# Varying a minibinder against a Bacteroidota sorting-domain protein

The target is a secretion system C-terminal sorting domain-containing protein from Bacteroidota.

Target sequence: MKKNYLLIIVLLTSTLSFGQLSNSEPRNGYNQIDGFAVYPNPITNGSFRISFTQGTTKELKVYDMLGKLVLAKNVRRNVLIKVDKLNPGIYILRVEEDGKKATRKLVIE

Starting binder sequence: DEKSFKGLFKGDDGTSKDFYIIMQVLAEAIKRKLNPKQLRKNIKLVKKQFKKAIKKEKNKEEKEKFKAVFKQFLEEFDEFEKEQ

Co-folded model of the target and the binder:
């Protein structure tokens, strides 16, 4: 099959990018925040935990698939975020700190 | 506008890694046929940011892969719109 469907191509390419981001990226590279992790993902029980190496304040934002901001919160370290009011689906999680930023795909089941 | 991806790109230096995530989310919205007018606006914005991301990508192999994936993405979206 010479053509991949749009979703399949984007998913395959992004899987490779995820591997590079999590294991091989410089700690202070463009748009990275040290130790940034989210779990579980997919989210199955209406909440997820977000953690960072540094205890400094970060801005957390969650966008839906159309770019609507559906959650915004300031967080400092390991914190539990409740998303039980959000519909199942795929979301964009953005975290910002002092000009640094990180982005994750967030899956709510 | 807070209802668009514009806020998501604010302060963004166009790293290709974040861009792939945004494209995944847009592809899912297209598959689910969500709000075609808003999707068209979002893709127009992503197209503008694509040009910034391409310029910042230093790895030639990643640059070509990035261009090919985005070109395919735009072609598939154009076909999707025509089938609506």
């Amino acid at each position: 099959m010479k053509k991949n469907y749009l979703l399949i191509i984007v998913l395959l390419t992004s899987t490779l990018s995820f591997g590079q981001l999590s294991n091989s990226e410089p700690r202070n590279g463009y748009n990275q925040i040290d130790g940034f992790a989210v779990y579980p993902n997919p989210i199955t029980n209406g909440s997820f935990r977000i953690s960072f190496t540094q205890g400094t304040t970060k801005e957390l934002k969650v966008y839906d698939m159309l770019g609507k901001l559906v959650l915004a919160k300031n967080v400092r370290r390991n914190v539990l975020i409740k998303v039980d009011k959000l519909n199942p689906g795929i979301y964009i999680l953005r975290v910002e700190e002092d000009g640094k930023k990180a982005t994750r795909k967030l899956v709510i089941e | 506008d807070e209802k668009s991806f514009k806020g998501l790109f604010k302060g963004d230096d166009g790293t290709s890694k974040d861009f792939y995530i945004i494209m995944q989310v847009l592809a899912e919205a297209i598959k689910r046929k969500l709000n075609p007018k808003q999707l068209r606006k979002n893709i127009k914005l992503v197209k503008k940011q694509f040009k910034k991301a391409i310029k910042k990508e230093k790895n030639k192999e990643e640059k070509e892969k990035f261009k090919a994936v985005f070109k395919q993405f735009l072609e598939e979206f154009d076909e999707f719109e025509k089938e609506q």

All structures and binding outcomes here are computed predictions, with no experiment behind them.

## 1. Binder positions 7, 18, 27 and 69

With glutamine in place of Gly7, alanine in place of Asp18, serine in place of Ala27 and leucine in place of Val69, this variant is probably a weaker binder than the starting design, which remains the reference. The binder's Asp18 hydrogen-bonds to the target's Thr103, whereas alanine has no polar side chain and only grazes it. That loss may outweigh a new backbone hydrogen bond between Gln7 and the target's Arg94, though the binder also moves and positions 27 and 69 lose faint contacts.

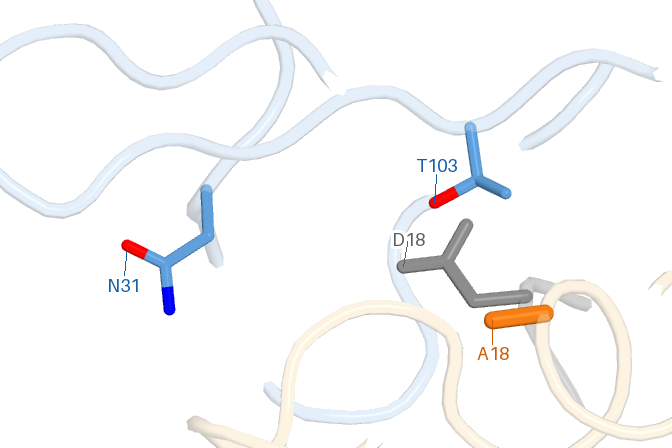
Alanine in place of Asp18 near target Asn31 and Thr103, with the old side chain gray, the new one orange and target residues blue. Only one of the repeated predictions is pictured each time, with dashes for its possible hydrogen bonds; the discussion ignores those that don't recur across predictions.

## 2. Binder positions 4 and 21

Predicted affinity with threonine in place of Ser4 and arginine in place of Ile21 turns out far lower, and the reference stands. Ile21, in the binder's second helix, rests against the target's Phe18 and its strand residues Thr103, Arg104 and Lys105. A long, positive arginine plausibly fits badly beside those basic residues, but the variant has no reliable placement from which to check this.

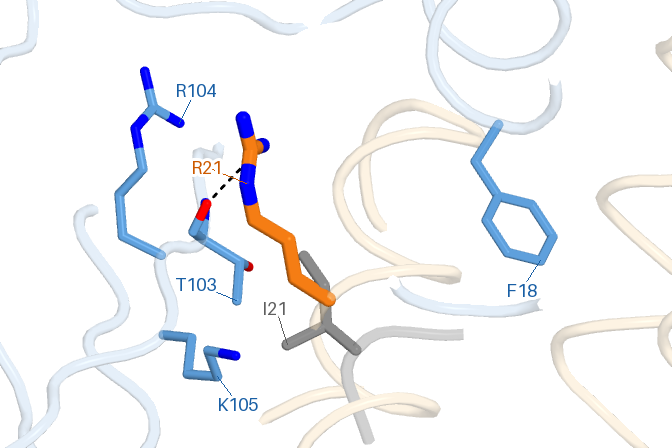
Arginine in place of Ile21, with target Phe18, Thr103, Arg104 and Lys105.

## 3. Binder positions 26 and 28

Given phenylalanine in place of Leu26 and aspartate in place of Glu28, the binder is expected to bind much less strongly, so neither is kept. Glu28 lies against the target's hydrophobic Met65 and Ile90, and Leu26 brushes Met65. The shorter aspartate may fall short of this patch, or the phenyl ring may crowd the binder's helices; no dependable complex emerges to settle it.

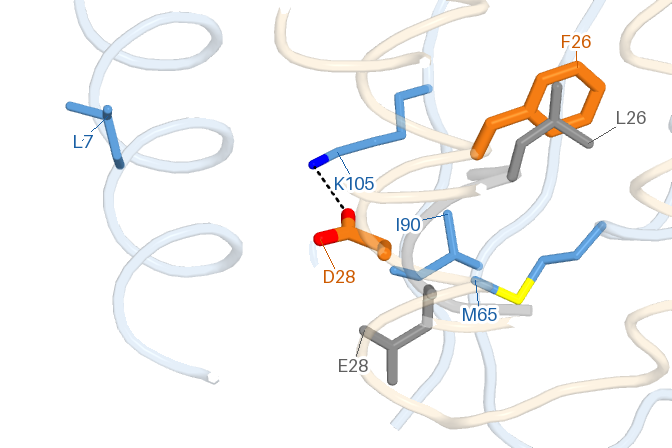
Aspartate in place of Glu28 and phenylalanine in place of Leu26, with target Leu7, Met65, Ile90 and Lys105.

## 4. Binder positions 4 and 24

With asparagine in place of Ser4 and glutamate in place of Gln24, the modelled complex forms more readily, and this variant becomes the reference. Gln24 only skims the target's Lys105. Glutamate, similar in size but negative, settles against that lysine and forms a salt bridge. This is the likelier source of the gain, since Asn4 stays in light contact with the target's loop at Leu66 and Gly67.

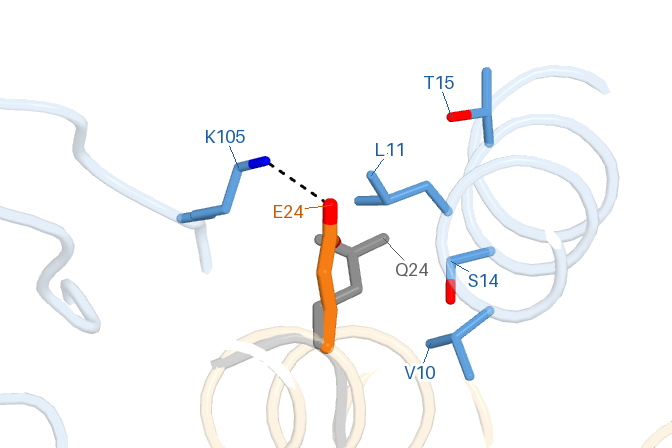
Glutamate in place of Gln24, with target Val10, Leu11, Ser14, Thr15 and Lys105.

## 5. Binder positions 34 and 76

The model says that phenylalanine in place of Leu34 and isoleucine in place of Glu76 weaken the interface, so both are dropped. Phe34 extends its loop's contact from the target's Met65 to Leu66, while position 76 trades the target's Leu6 for Ile8. The binder repositions, gaining backbone hydrogen bonds near its N-terminus, but its Phe5 leaves the target's Leu66. These mixed changes do not clearly explain the decline.

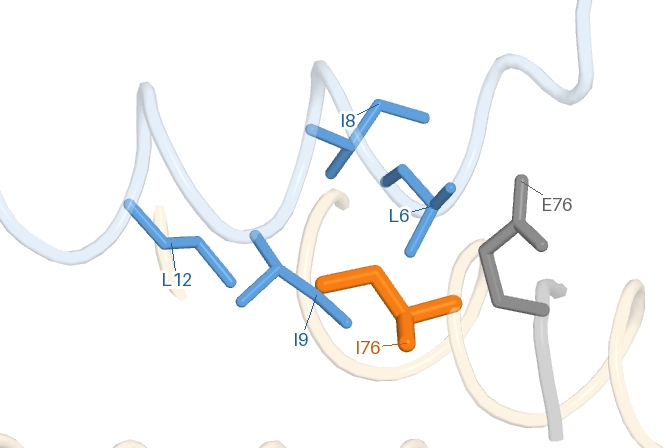
Isoleucine in place of Glu76, with target Leu6, Ile8, Ile9 and Leu12.

## 6. Binder positions 5, 13, 20 and 28

With alanine in place of Phe5, phenylalanine in place of both Asp13 and Tyr20, and arginine in place of Glu28, the variant is probably about as good a binder as the reference, which stays. Ala5 gives up the target's Met65–Gly67 loop, but the binder slides so that its Leu8 and Phe9 cover part of it, perhaps compensating. Phe13 exchanges a salt bridge to the target's Lys101 for a backbone hydrogen bond with Arg94, and position 20 moves from the target's Ser17 to Thr13. Arg28 still reaches the target's Ile90, despite the like charge of nearby Lys105.

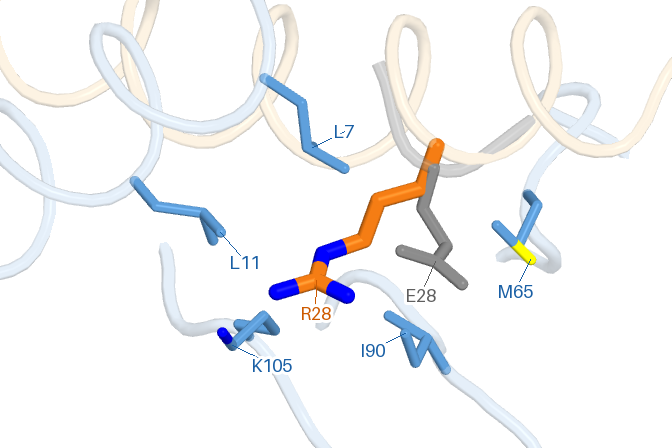
Arginine in place of Glu28, with target Leu7, Leu11, Met65, Ile90 and Lys105.

## 7. Binder positions 21 and 28

Computed affinity with tyrosine in place of Ile21 and aspartate in place of Glu28 is far lower, leaving the reference unchanged. No credible binding arrangement appears. Tyrosine, like arginine earlier, may be too large to sit against the target's Thr103–Lys105 strand. Aspartate at 28 also features in an earlier steep drop, however, so either mutation could be responsible.

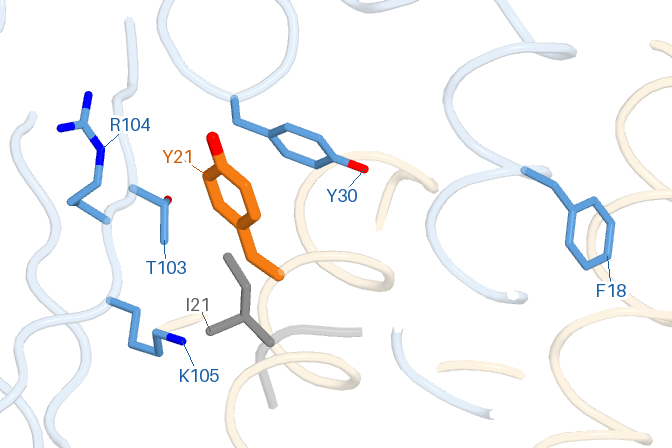
Tyrosine in place of Ile21, with target Phe18, Tyr30, Thr103, Arg104 and Lys105.

## 8. Binder positions 11, 14, 17 and 38

Given aspartate in place of Gly11, asparagine in place of Gly14, glutamine in place of Lys17 and valine in place of Gln38, the binder is predicted to bind more strongly and becomes the reference. Asn14 hydrogen-bonds to the target's Arg94, where glycine only grazed Lys101. Gln17 meets the target's Leu16, where lysine brushed Ser22, and Val38 keeps the contact with the target's Leu66 using a nonpolar side chain.

These changes seem to outweigh the costs in a shifted complex: Asp11 sits near the target's like-charged Glu96, and the binder's Asp12 loses its salt bridge to the target's Lys101. No single mutation can take the credit.

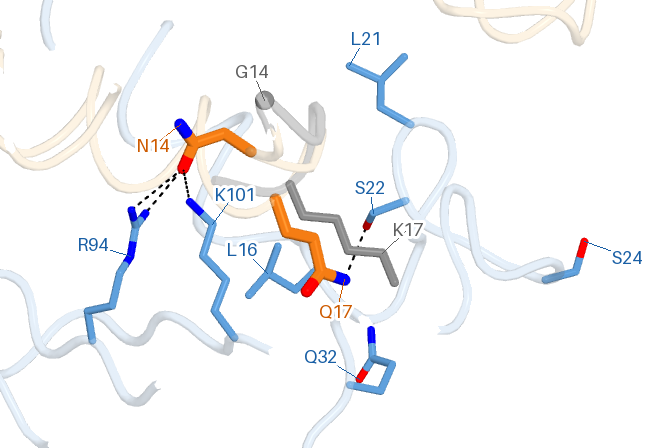
Glutamine in place of Lys17 and asparagine in place of Gly14, with target Leu16, Leu21, Ser22, Ser24, Gln32, Arg94 and Lys101.

## 9. Binder positions 21 and 76

With threonine in place of Ile21 and leucine in place of Glu76, the complex is expected to form more readily, and both are carried into a new reference. Threonine retains isoleucine's contacts with the target's Thr103, Arg104 and Lys105, and its small, partly polar side chain plausibly suits that strand. Leu76 keeps the target's Tyr5 and adds Ile8, a natural hydrophobic partner. Nonpolar character alone seems insufficient, since the Ile76 variant fared worse. Elsewhere, the binder's Phe5 gains the target's Ile92 and the binder's Asp18 gains Lys101, although some other contacts lapse.

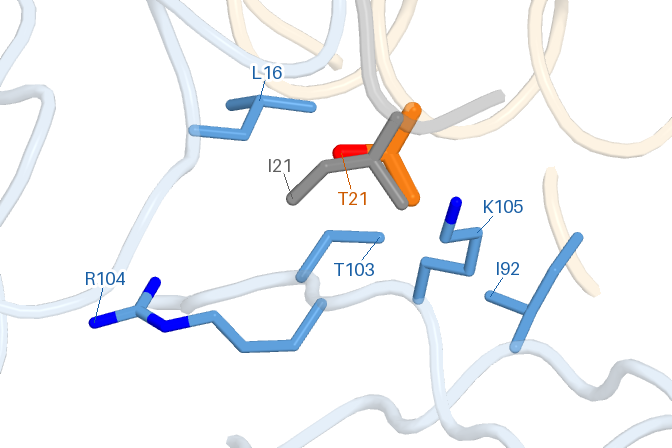
Threonine in place of Ile21, with target Leu16, Ile92, Thr103, Arg104 and Lys105.

## 10. Binder positions 3, 24, 33 and 76

In the model, methionine in place of Lys3, leucine in place of Glu24, glutamate in place of Lys33 and alanine in place of Leu76 greatly weaken the interface, so none is kept. Leu24 cannot form the salt bridge to the target's Lys105 and lies against Thr13 and Leu16 instead. The binder shifts, and its Asp18 leaves the target's Lys101 and Thr103. Losing this hold on the strand probably matters more than Met3's contact with the target's Lys68 or Glu33's bonds to the target's Lys3 and Tyr5, the latter vacated by Ala76.

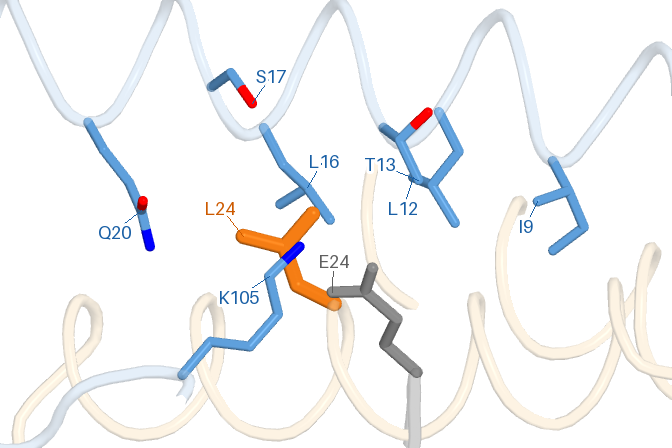
Leucine in place of Glu24, with target Ile9, Leu12, Thr13, Leu16, Ser17, Gln20 and Lys105.

## 11. Binder positions 3 and 32

With proline in place of Lys3 and glutamate in place of Arg32, the variant is probably a much weaker binder than the reference, which stands. Lys3 only skims the target's Leu66–Lys68 loop, whereas Arg32 leans on the target's Met65. Glutamate shortens that side chain and reverses its charge, which may spoil the contact, but the variant's placement is too uncertain to tell.

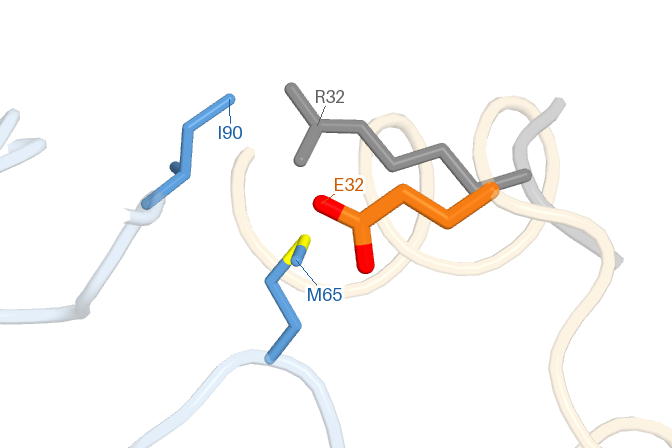
Glutamate in place of Arg32 near target Met65 and Ile90, with the variant overlaid on the reference's pose.

## 12. Binder positions 26 and 35

Predicted affinity with glutamate in place of Leu26 and methionine in place of Asn35 falls sharply, and both are discarded. Position 26 only brushes the target's Met65 before and after, and Met35 loses a faint contact with the target's Leu66. As the binder shifts, however, its Arg32 and Leu39 come away from those same residues. Since the Phe26 variant also fared badly, leucine may support the helices that cover this loop.

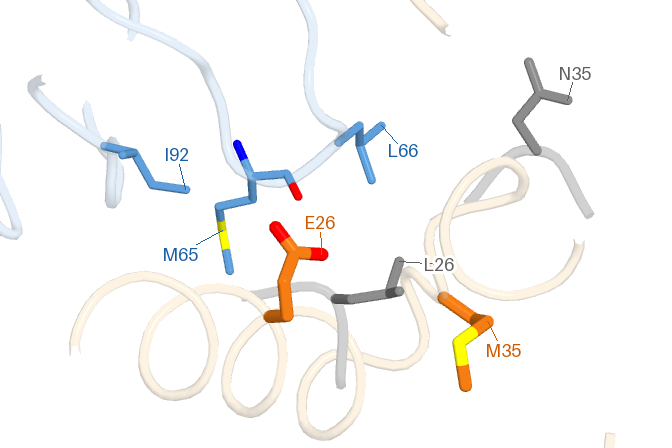
Glutamate in place of Leu26 and methionine in place of Asn35, with target Met65, Leu66 and Ile92.

## 13. Binder positions 3 and 54

Given proline in place of Lys3 and tyrosine in place of Ile54, the binder is expected to bind less strongly, so the reference holds. Pro3 sits more closely against the target's Leu66 and Lys68, while position 54 has no lasting target contact in either form. The binder moves, and its Asp18, Tyr20 and Leu76 lose the target's Lys101, Leu12 and Tyr5, respectively. A snugger fit at one end may cost contacts elsewhere.

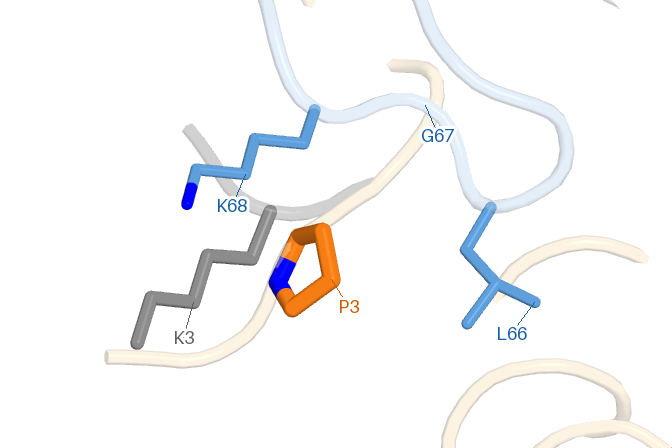
Proline in place of Lys3, with target Leu66, Gly67 and Lys68.

## 14. Binder positions 3 and 69

With proline in place of Lys3 and lysine in place of Val69, the modelled complex forms less readily, and neither is kept. Val69 rests on the target's hydrophobic Leu11, whereas the charged lysine only grazes Leu12 and Thr15. Pro3 again lies against the target's Leu66 and Lys68, and the binder's Asp18 and Tyr20 lose the same partners as before, pointing to proline as a shared cause. The milder declines in these two variants also suggest that Glu32 contributes to the large drop in variant 11.

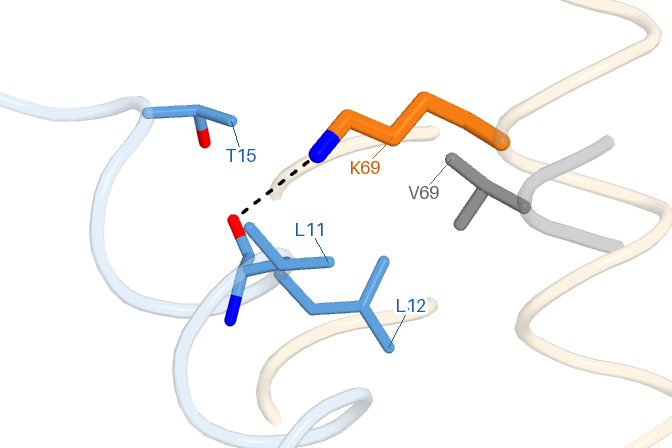
Lysine in place of Val69, with target Leu11, Leu12 and Thr15.

## 15. Binder positions 34 and 65

The model indicates that alanine in place of Leu34 and leucine in place of Lys65 weaken the interface, so the reference stays. Ala34 contacts the target's Leu66 instead of Met65, and the binder's Leu65 finds a new partner in the target's Leu16. Meanwhile, the binder's Asp18 and Gln72 lose the target's Lys101 and Leu7. Variants with larger and smaller residues at 34 both fare worse, suggesting that leucine fits, though neither tests it alone.

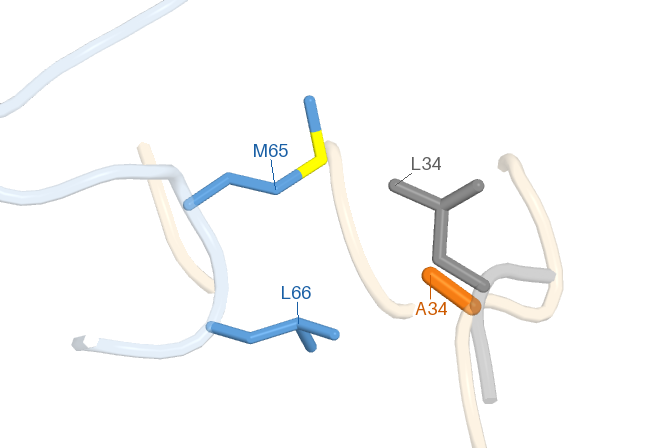
Alanine in place of Leu34, with target Met65 and Leu66.

## 16. Binder positions 29 and 33

With asparagine in place of Ala29 and glutamate in place of Lys33, the variant is probably a far weaker binder than the reference and is set aside. It has no trustworthy position on the target. Ala29 sits against the target's Met65, where a larger, polar side chain could fit poorly. Lys33 makes no lasting target contact, but Glu33 also appears in another large drop and cannot be cleared.

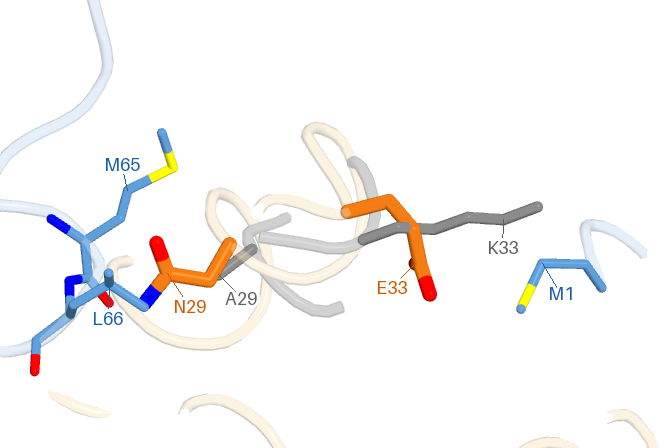
Asparagine in place of Ala29 and glutamate in place of Lys33 near target Met1, Met65 and Leu66, with the variant overlaid on the reference's pose.

## 17. Binder positions 4, 17, 20 and 38

Computed affinity with serine in place of Asn4, lysine in place of Gln17, phenylalanine in place of Tyr20 and lysine in place of Val38 turns out lower, so the reference remains. Lys17 loses glutamine's contact with the target's Tyr30, and Phe20 loses tyrosine's contacts with the target's Leu12 and Thr15. Ser4 stays peripheral, and Lys38 still meets the target's Leu66. The binder also shifts, taking its Phe5 off the target's Leu66 and Ile92. Because Phe20 appears earlier without a net penalty, the missing hydroxyl is an uncertain explanation.

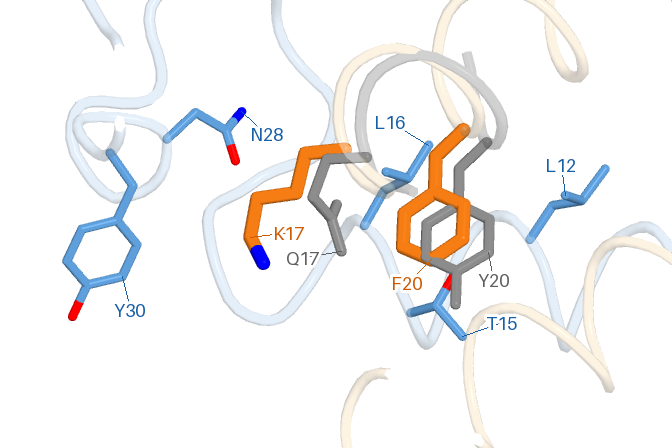
Lysine in place of Gln17 and phenylalanine in place of Tyr20, with target Leu12, Thr15, Leu16, Asn28 and Tyr30.

## The resulting design

Variant 9 is the best overall, with a confidently modelled interface and far better predicted binding than the start. It carries Asn4, Asp11, Asn14, Gln17, Thr21, Glu24, Val38 and Leu76.

Final binder sequence: DEKNFKGLFKDDDNTSQDFYTIMEVLAEAIKRKLNPKVLRKNIKLVKKQFKKAIKKEKNKEEKEKFKAVFKQFLELFDEFEKEQ

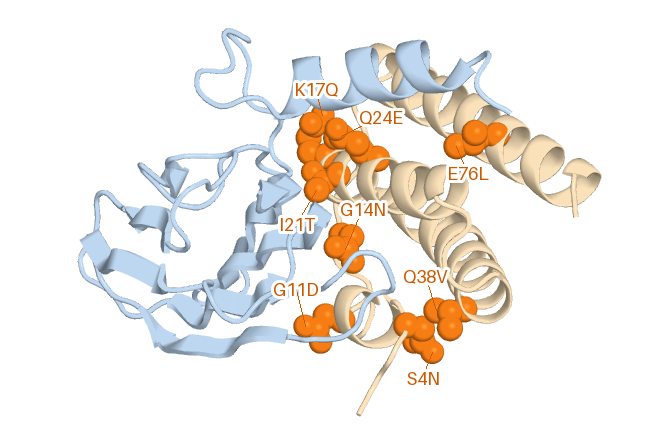
The whole final complex, with the target pale blue, the binder pale orange and side chains that differ from the start as orange spheres.

## What this target wants from a binder

The predictions favor close, largely nonpolar cover for the target's Met65, Leu66, Ile90 and Ile92. The binder supplies it through Phe5, Leu8, Val25, a small Ala29, Leu34, Val38 and Leu39, helped by the long side chains of Glu28 and Arg32, while its Asn42 hydrogen-bonds to the target's Leu66 backbone.

Along the target's basic strands, they favor acidic and polar binder residues: Glu24 for Lys105, Asp13 for Lys101, Asp18 for Thr103 and Asn14 for Arg94, with a compact side chain such as threonine at binder position 21. Against the target's hydrophobic N-terminal helix, they favor the binder's Tyr20, Val69 and Leu76.

The predictions argue against bulk at binder position 21, aspartate at 28, proline at 3, glutamate at 32 or 33, asparagine at 29, and replacing Glu24, Leu26 or Leu34. Every variant combines mutations, so these preferences are inferences about individual positions.